# Substitutions in a nanobody against a Nocardia DUF6968 protein

The target was a DUF6968 domain-containing protein from Nocardia.

Target sequence: MAGWNQLFIAQRELRRGPGSPILVSIGLPYKVDSSTWRAPVRIEGIQDDDPFDEAASGSDSVEALINSLKLIAAVTDSWNVDNSITWNDKTDLGFSPS

Starting nanobody, numbered sequentially along the chain: EVQLVESGGGLVQAGGSLRLSCAASGFTFSSYAMGWYRQAPGKQRVVVASISSYVPPYYPDSVKGRFTISRDNAKNTVYLQMNSLKPEDTAVYYCAKEGPLSPEDDHWGQGTQVTVSS

Modelled complex:
């Protein structure tokens, strides 16, 4: 099985000041069973020890992908309460319309 | 080592309820999605619920509205509340630590039997 670098389909770089970047990656959706798909999410550079590594589930690959974006929004919002995380110098990280 | 221990299974009449519990250890519990799966005799193991700490849980249509997954990160425990049980819910129920990249990264417990009599 290829590592994460070979499996992501989309990526966004975020910043918290001059330090190391925060890297948000979305992987290729995969089928779990006849009715369920998962879309992988990795977020690196925000937790001290390990990346955040979860997959969002959905009833097809599109729903799983939509749910992966919702997961990213929720996680990054929970970590960005002080608005110190930016995307292209903006505090709107661009993962939800809000 | 990842360890998942299911409990709470048993025999119940149709229309009844059961609550399953899964005690987890050997990994950073709050960093992973968790799920409940079931396998009926002669069938493949399938998802019945999946949960992270950040978004609403996922349920396939067959159990939506009847089953509720929840987690307690302080106790490293995931739960499945099963209401309005039907004979077709009869299966071995497995707790899972869901891997991010493929189903082959999932870890499962030994399972707990749920039998729903008509």
């Amino acid at each position: 099985m290829a590592g994460w670098n070979q499996l992501f389909i989309a990526q966004r770089e975020l910043r918290r000041g001059p330090g190391s970047p925060i890297l948000v990656s979305i992987g290729l959706p995969y089928k779990v069973d006849s009715s369920t798909w998962r879309a992988p999410v990795r977020i690196e550079g925000i937790q001290d020890d390990d990346p955040f590594d979860e997959a969002a589930s959905g009833s097809d690959s599109v729903e799983a992908l939509i749910n992966s974006l919702k997961l990213i929004a929720a996680v990054t919002d929970s970590w960005n309460v002080d608005n110190s995380i930016t995307w292209n110098d903006k505090t709107d990280l661009g993962f939800s319309p809000s | 080592e990842v360890q998942l221990v299911e409990s709470g299974g048993g025999l119940v009449q149709a229309g009844g309820s059961l609550r399953l519990s899964c005690a987890a250890s050997g990994f950073t519990f709050s960093s992973y999605a968790m799920g409940w799966y079931r396998q009926a005799p002669g069938k493949q193991r399938v998802v019945v619920a999946s949960i992270s700490s950040y978004v609403p849980p996922y349920y396939p249509d067959s159990v939506k509205g009847r089953f509720t997954i929840s987690r307690d990160n302080a106790k490293n425990t995931v739960y499945l509340q099963m209401n309005s049980l039907k004979p077709e819910d009869t299966a071995v129920y497995y707790c899972a630590k869901e891997g991010p990249l493929s189903p082959e990264d999932d870890h499962w417990g030994q399972g707990t039997q749920v039998t729903v009599s008509s």

All structures and outcomes described here were predicted by computation, and none was tested in the laboratory.

## Trial 1: Y58L

Introducing Y58L into the binder lowered its predicted affinity for the target. In CDR2, Y58 had hydrogen-bonded to target T36 and the backbone of S35 while resting against T36, S57, G58 and S59. Leucine, which has neither a ring nor a hydroxyl, kept only the packing on S57 and G58. New contacts between binder Y54 and target S78, including a hydrogen bond, apparently did not compensate. The starting design remained the incumbent, the best design so far.

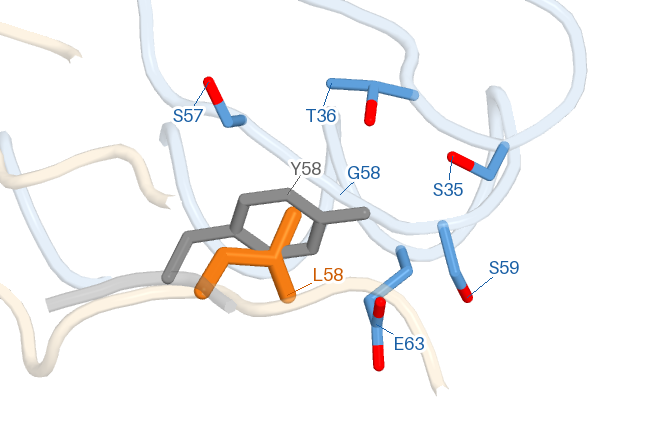
Y58L beside target S35, T36 and S57 to S59, with the old side chain gray, the new one orange and target residues blue. These views use one predicted model apiece and draw its polar contacts as dashes; only those that persist from model to model count as bonds in the text.

## Trial 2: P100A

Modeling suggested that, with P100A, the binder gained affinity for the target. Like the proline it replaced in CDR3, alanine lay against target W4, D53 and E54 and made a backbone hydrogen bond to Y30. The contacts therefore did not explain the gain, although removing the proline ring may have let the loop settle more comfortably. P100A was carried forward.

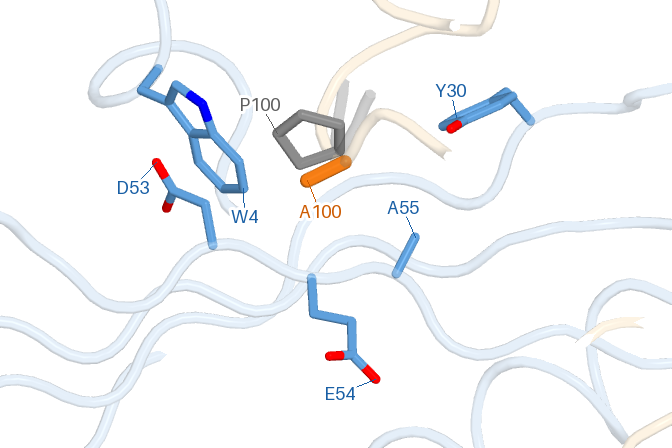
P100A with target W4, Y30, D53 and E54.

## Trial 3: Y58L/S102G

Evaluation of Y58L/S102G predicted much poorer binding to the target. Leucine again gave up the hydrogen bonds to target S35 and T36. In CDR3, residue 102 only grazed target Y30 and R38, whether serine or glycine. The loss was larger than for Y58L alone, possibly because glycine loosened the loop, but S102G was not tried separately and the incumbent now contained A100. Neither substitution was kept.

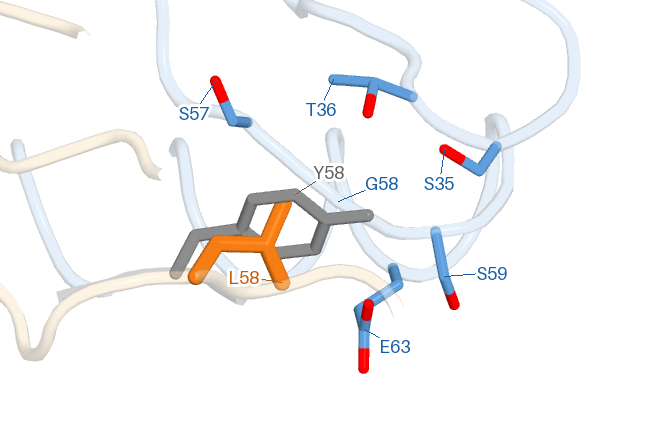
Y58L with target S35, T36, S57, G58 and S59.

## Trial 4: G99S

G99S was predicted to make the nanobody a looser binder than the incumbent and was discarded. The backbone of this CDR3 residue kept its hydrogen bond to target R38 and added one to Y30, so the contacts offered no reason for the decline. Glycine can adopt backbone angles that are costly for other residues, and the loop may have depended on that freedom.

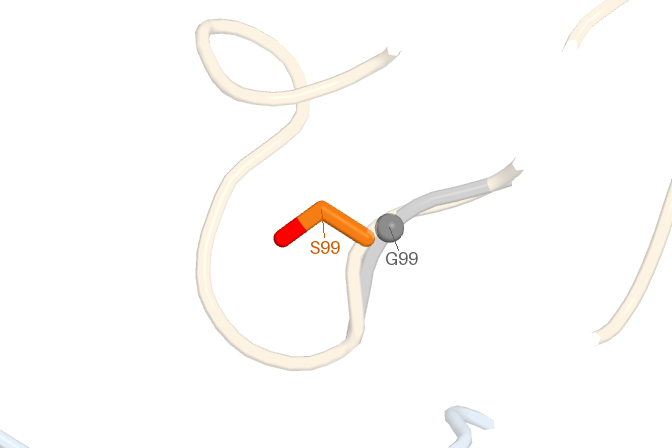
G99S, with no target residue near enough to be drawn.

## Trial 5: L101F

For L101F, the prediction was better binding. Leucine at this CDR3 position had touched W4 and L7, near the target's N terminus. Phenylalanine kept W4, left L7 and reached F8, along with the target's strand residues P40, R42 and D53. The broad ring probably covered this surface more fully, since aromatic side chains pack well against other rings, proline and the flat end of arginine. L101F joined P100A in the incumbent.

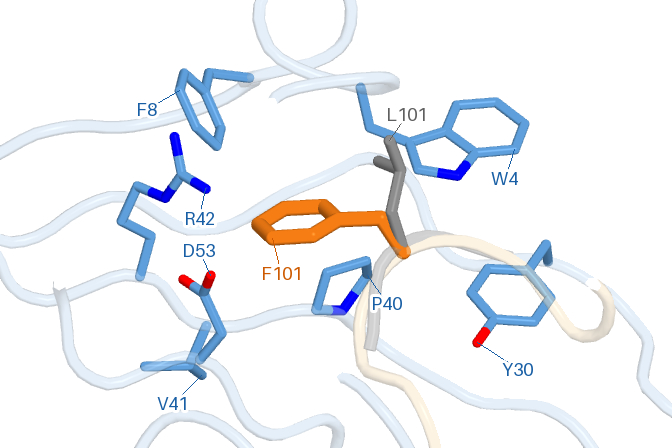
L101F among target W4, F8, P40, R42 and D53.

## Trial 6: D105E

The binder bearing D105E was expected to hold the target about as well as the incumbent. Neither aspartate nor glutamate made a lasting contact with the target from this CDR3 position. Lengthening the side chain while preserving its charge presumably changed little at the interface, and D105 was retained.

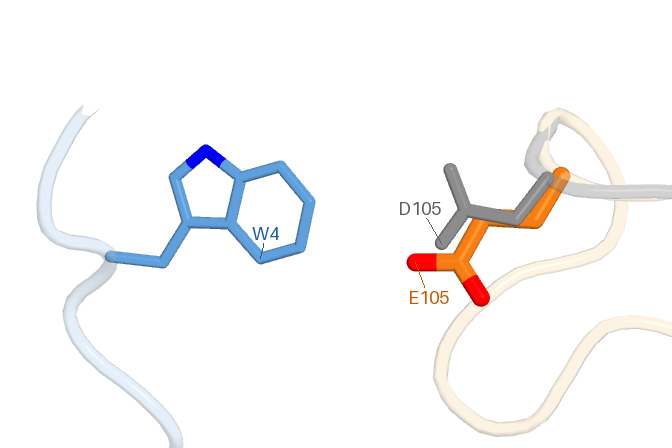
D105E with target W4.

## Trial 7: S52T

Introducing S52T reduced the binder's computed affinity. In CDR2, S52 had hydrogen-bonded to target E54, whereas threonine only brushed E54, A55, A56 and L71. Binder A33 also lost its packing on E54, although binder S53 gained hydrogen bonds to that glutamate and binder Y54 reached target S78. Threonine's extra methyl group may have kept its hydroxyl from taking up the position that serine used. The incumbent was unchanged.

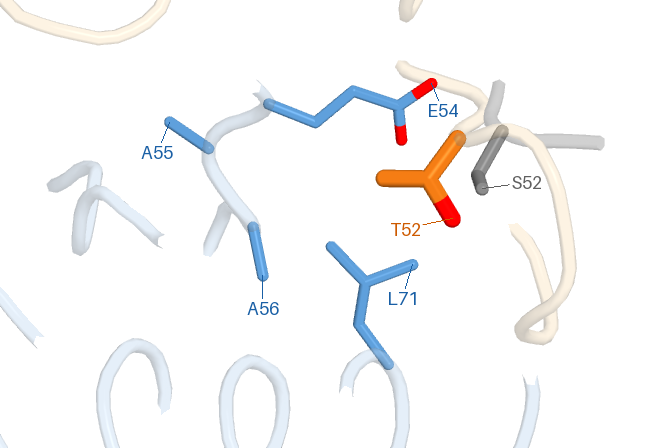
S52T with target E54, A55, A56 and L71.

## Trial 8: Y58H/P103D

Modeling indicated that the binder lost affinity with Y58H/P103D. Histidine lay along target S57, G58 and S59 but lacked tyrosine's hydrogen bonds to S35 and T36. In CDR3, P103 had leaned on target Y30, while aspartate found no stable partner. Binder F101 added a contact with target Q6. Because both substituted positions lost interactions, either could have contributed to the decline, and the pair was dropped.

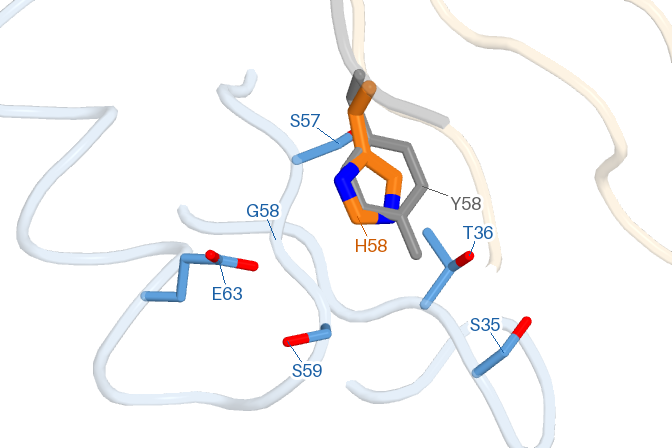
Y58H with target S35, T36, S57, G58 and S59.

## Trial 9: D106W

Evaluation of D106W predicted essentially unchanged binding. This CDR3 substitution exchanged a salt bridge with target R38 for packing against R38 and M1. Elsewhere, the hydrogen bonds from binder Y37 to target R38 and from binder Y58 to target S35 disappeared. Binder Y54 traded target L71 for S78, and binder F101 reached target V41. The added packing may have roughly offset the lost polar interactions. D106 stayed in place.

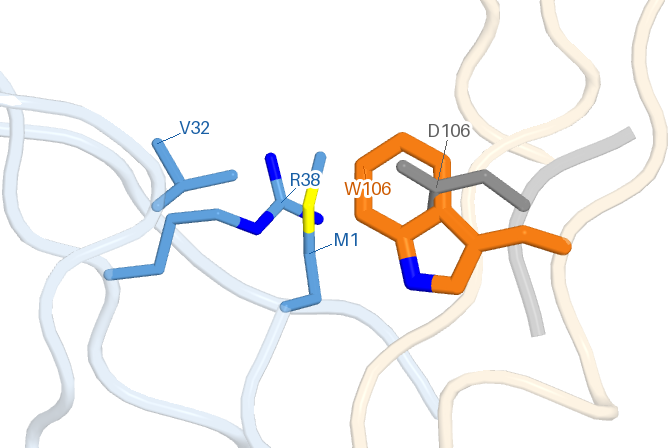
D106W with target M1, V32 and R38.

## Trial 10: S102T

S102T left the modeled binder neither tighter nor looser than the incumbent. Threonine, like serine, made only glancing contact with target Y30 and R38, while binder F101 picked up target Q6. A conservative change at the margin of the interface appeared to be tolerated, but it was not adopted.

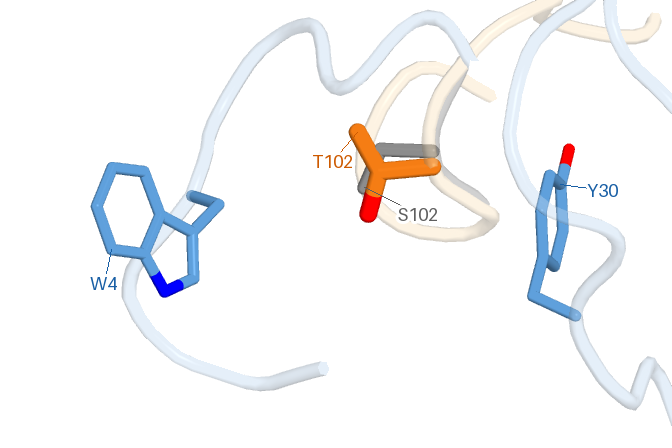
S102T with target W4 and Y30.

## Trial 11: Y58K

For Y58K, the prediction was far weaker binding. Lysine retained packing only on target S57, losing the hydrogen bonds to S35 and T36 and the packing on T36 and G58. A flexible, charged chain was probably a poor replacement for a flat ring with a fixed hydroxyl. Binder F101 again gained target Q6, but the substitution was rejected.

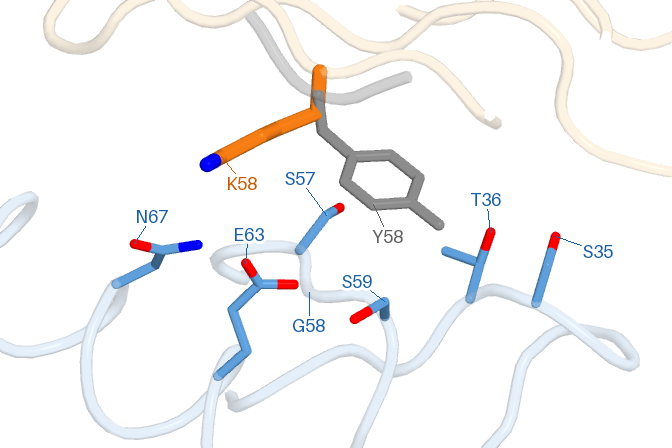
Y58K with target S35, T36, S57 to S59, E63 and N67.

## Trial 12: Y58G

The binder bearing Y58G was expected to hold the target far less well than the incumbent. With its side chain removed, residue 58 had no persistent contact with the target, and binder Y54 exchanged target L71 for S78. The larger penalty than for leucine alone suggested that packing at this position mattered as well as hydrogen bonding. Y58 was retained.

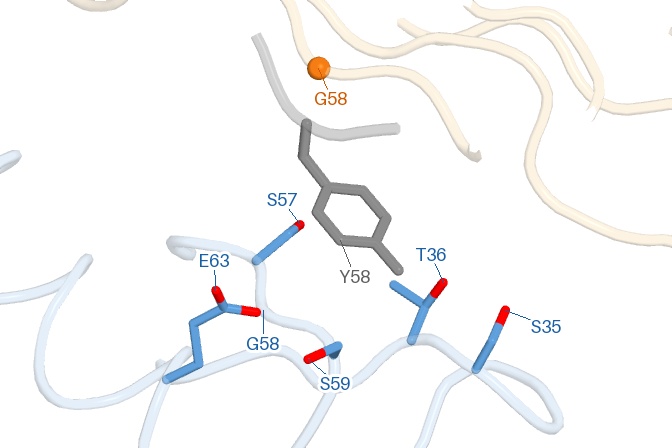
Y58G with target S35, T36, S57, G58 and S59.

## Trial 13: Y54M/V55I

Introducing Y54M/V55I raised the binder's predicted affinity. Both CDR2 residues faced a helical part of the target. Methionine kept tyrosine's contacts with target L71, A74 and V75 but not F52, while isoleucine kept valine's contacts with K70 and L71 and extended to N67. In addition, binder S53 formed hydrogen bonds to target E54, and binder F101 touched target Q6.

Flexible methionine and the larger isoleucine may together have fitted this largely nonpolar helix face more closely, although their separate contributions were unknown. Both were carried forward with P100A and L101F.

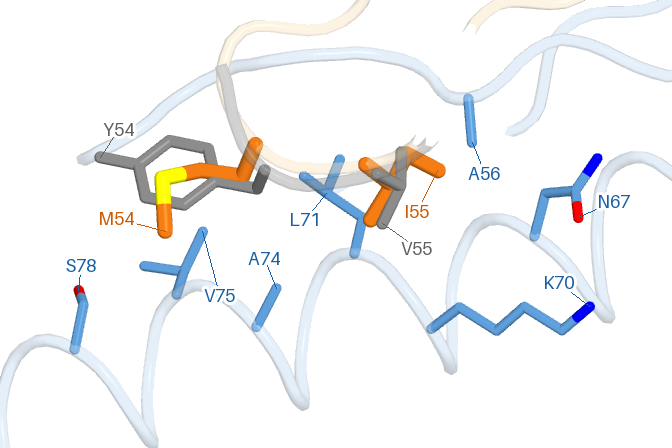
Y54M/V55I with target N67, K70, L71, A74 and V75.

## Trial 14: A33N

Modeling suggested that A33N cost the binder affinity. Asparagine at this CDR1 position preserved the packing on target E54 and added a hydrogen bond to the backbone of A55. However, binder S52 lost its hydrogen bond to target E54, and binder M54 lost contact with target L71. The larger side chain may have made its own bond at the expense of nearby CDR2 interactions. A33 was kept.

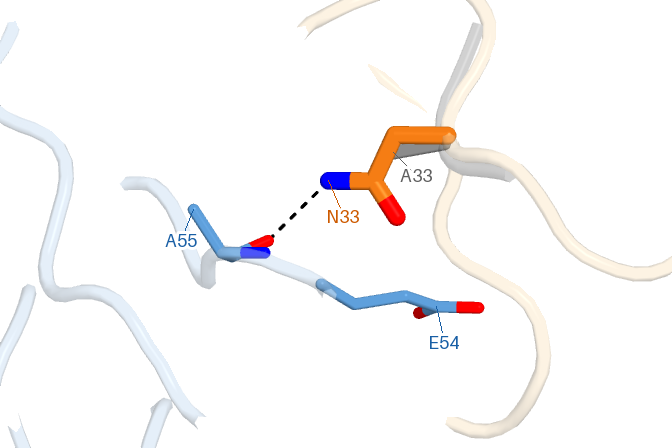
A33N with target E54 and A55.

## Trial 15: Y58D/S102F

Evaluation of Y58D/S102F predicted a large loss of binding. Aspartate merely skimmed target S57, giving up tyrosine's hydrogen bonds and packing. Binder F102 reached target L7 and binder F101 gained target G27, but binder I55 lost target N67 and K70, and binder G99 lost its backbone hydrogen bond to target R38. Earlier results pointed to Y58D as a likely cause, though the effect of S102F was not isolated. The pair was discarded.

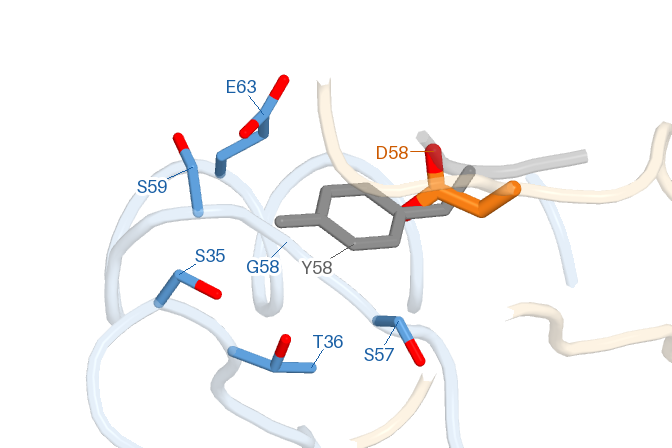
Y58D with target S35, T36, S57 to S59 and E63.

## Trial 16: F101M/P103M

F101M/P103M was predicted to make the binder neither tighter nor looser than the incumbent. M101 kept target F8, P40 and R42 but lost Q6 and D53, whereas M103 preserved the contact with target Y30 and added V32. Both CDR3 positions stayed nonpolar, and the two changes may have been individually neutral or may have canceled out. The incumbent was retained.

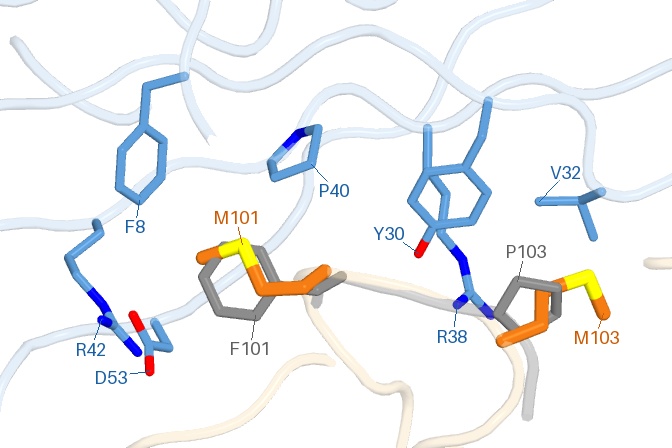
F101M/P103M with target F8, Y30, V32, P40, R42 and D53.

## Final design and target preferences

The best design carried Y54M/V55I/P100A/L101F. It was predicted to bind far better than the starting nanobody, and its interface was modeled with confidence.

Final sequence: EVQLVESGGGLVQAGGSLRLSCAASGFTFSSYAMGWYRQAPGKQRVVVASISSMIPPYYPDSVKGRFTISRDNAKNTVYLQMNSLKPEDTAVYYCAKEGAFSPEDDHWGQGTQVTVSS

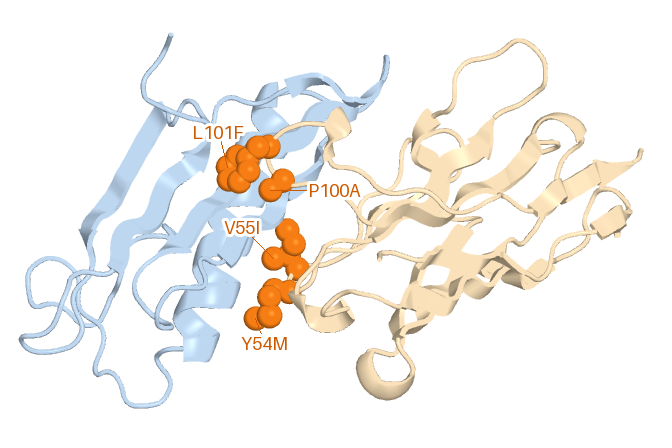
The final complex, with the target pale blue, the binder pale orange and the Y54M/V55I/P100A/L101F side chains as orange spheres.

The predictions most consistently favored tyrosine at binder position 58, where it hydrogen-bonded to target S35 and T36 and covered S57 to S59. Elsewhere in CDR2, they favored the nonpolar pair M54 and I55 against the target helix around L71. Target E54 was best served by small binder residues, with A33 providing packing and S52 and S53 providing hydrogen bonds.

In CDR3, the predictions favored glycine at 99, alanine at 100 and a large nonpolar side chain at 101, facing target F8, P40 and R42. Phenylalanine outperformed leucine there, and methionine matched it when paired with M103, which preserved proline's packing on target Y30. Target R38 was held by salt bridges from binder E98 and D106 and hydrogen bonds from binder Y37 and the G99 backbone, although tryptophan was tolerated at 106. Framework residues V46 and V47, which were never varied, contacted target D33. Binder positions 102 and 105 accepted conservative changes without benefit.

The predictions argued against replacing binder Y58, particularly with glycine or a charged residue, and against enlarging binder A33, S52 or G99, even when doing so created a new hydrogen bond.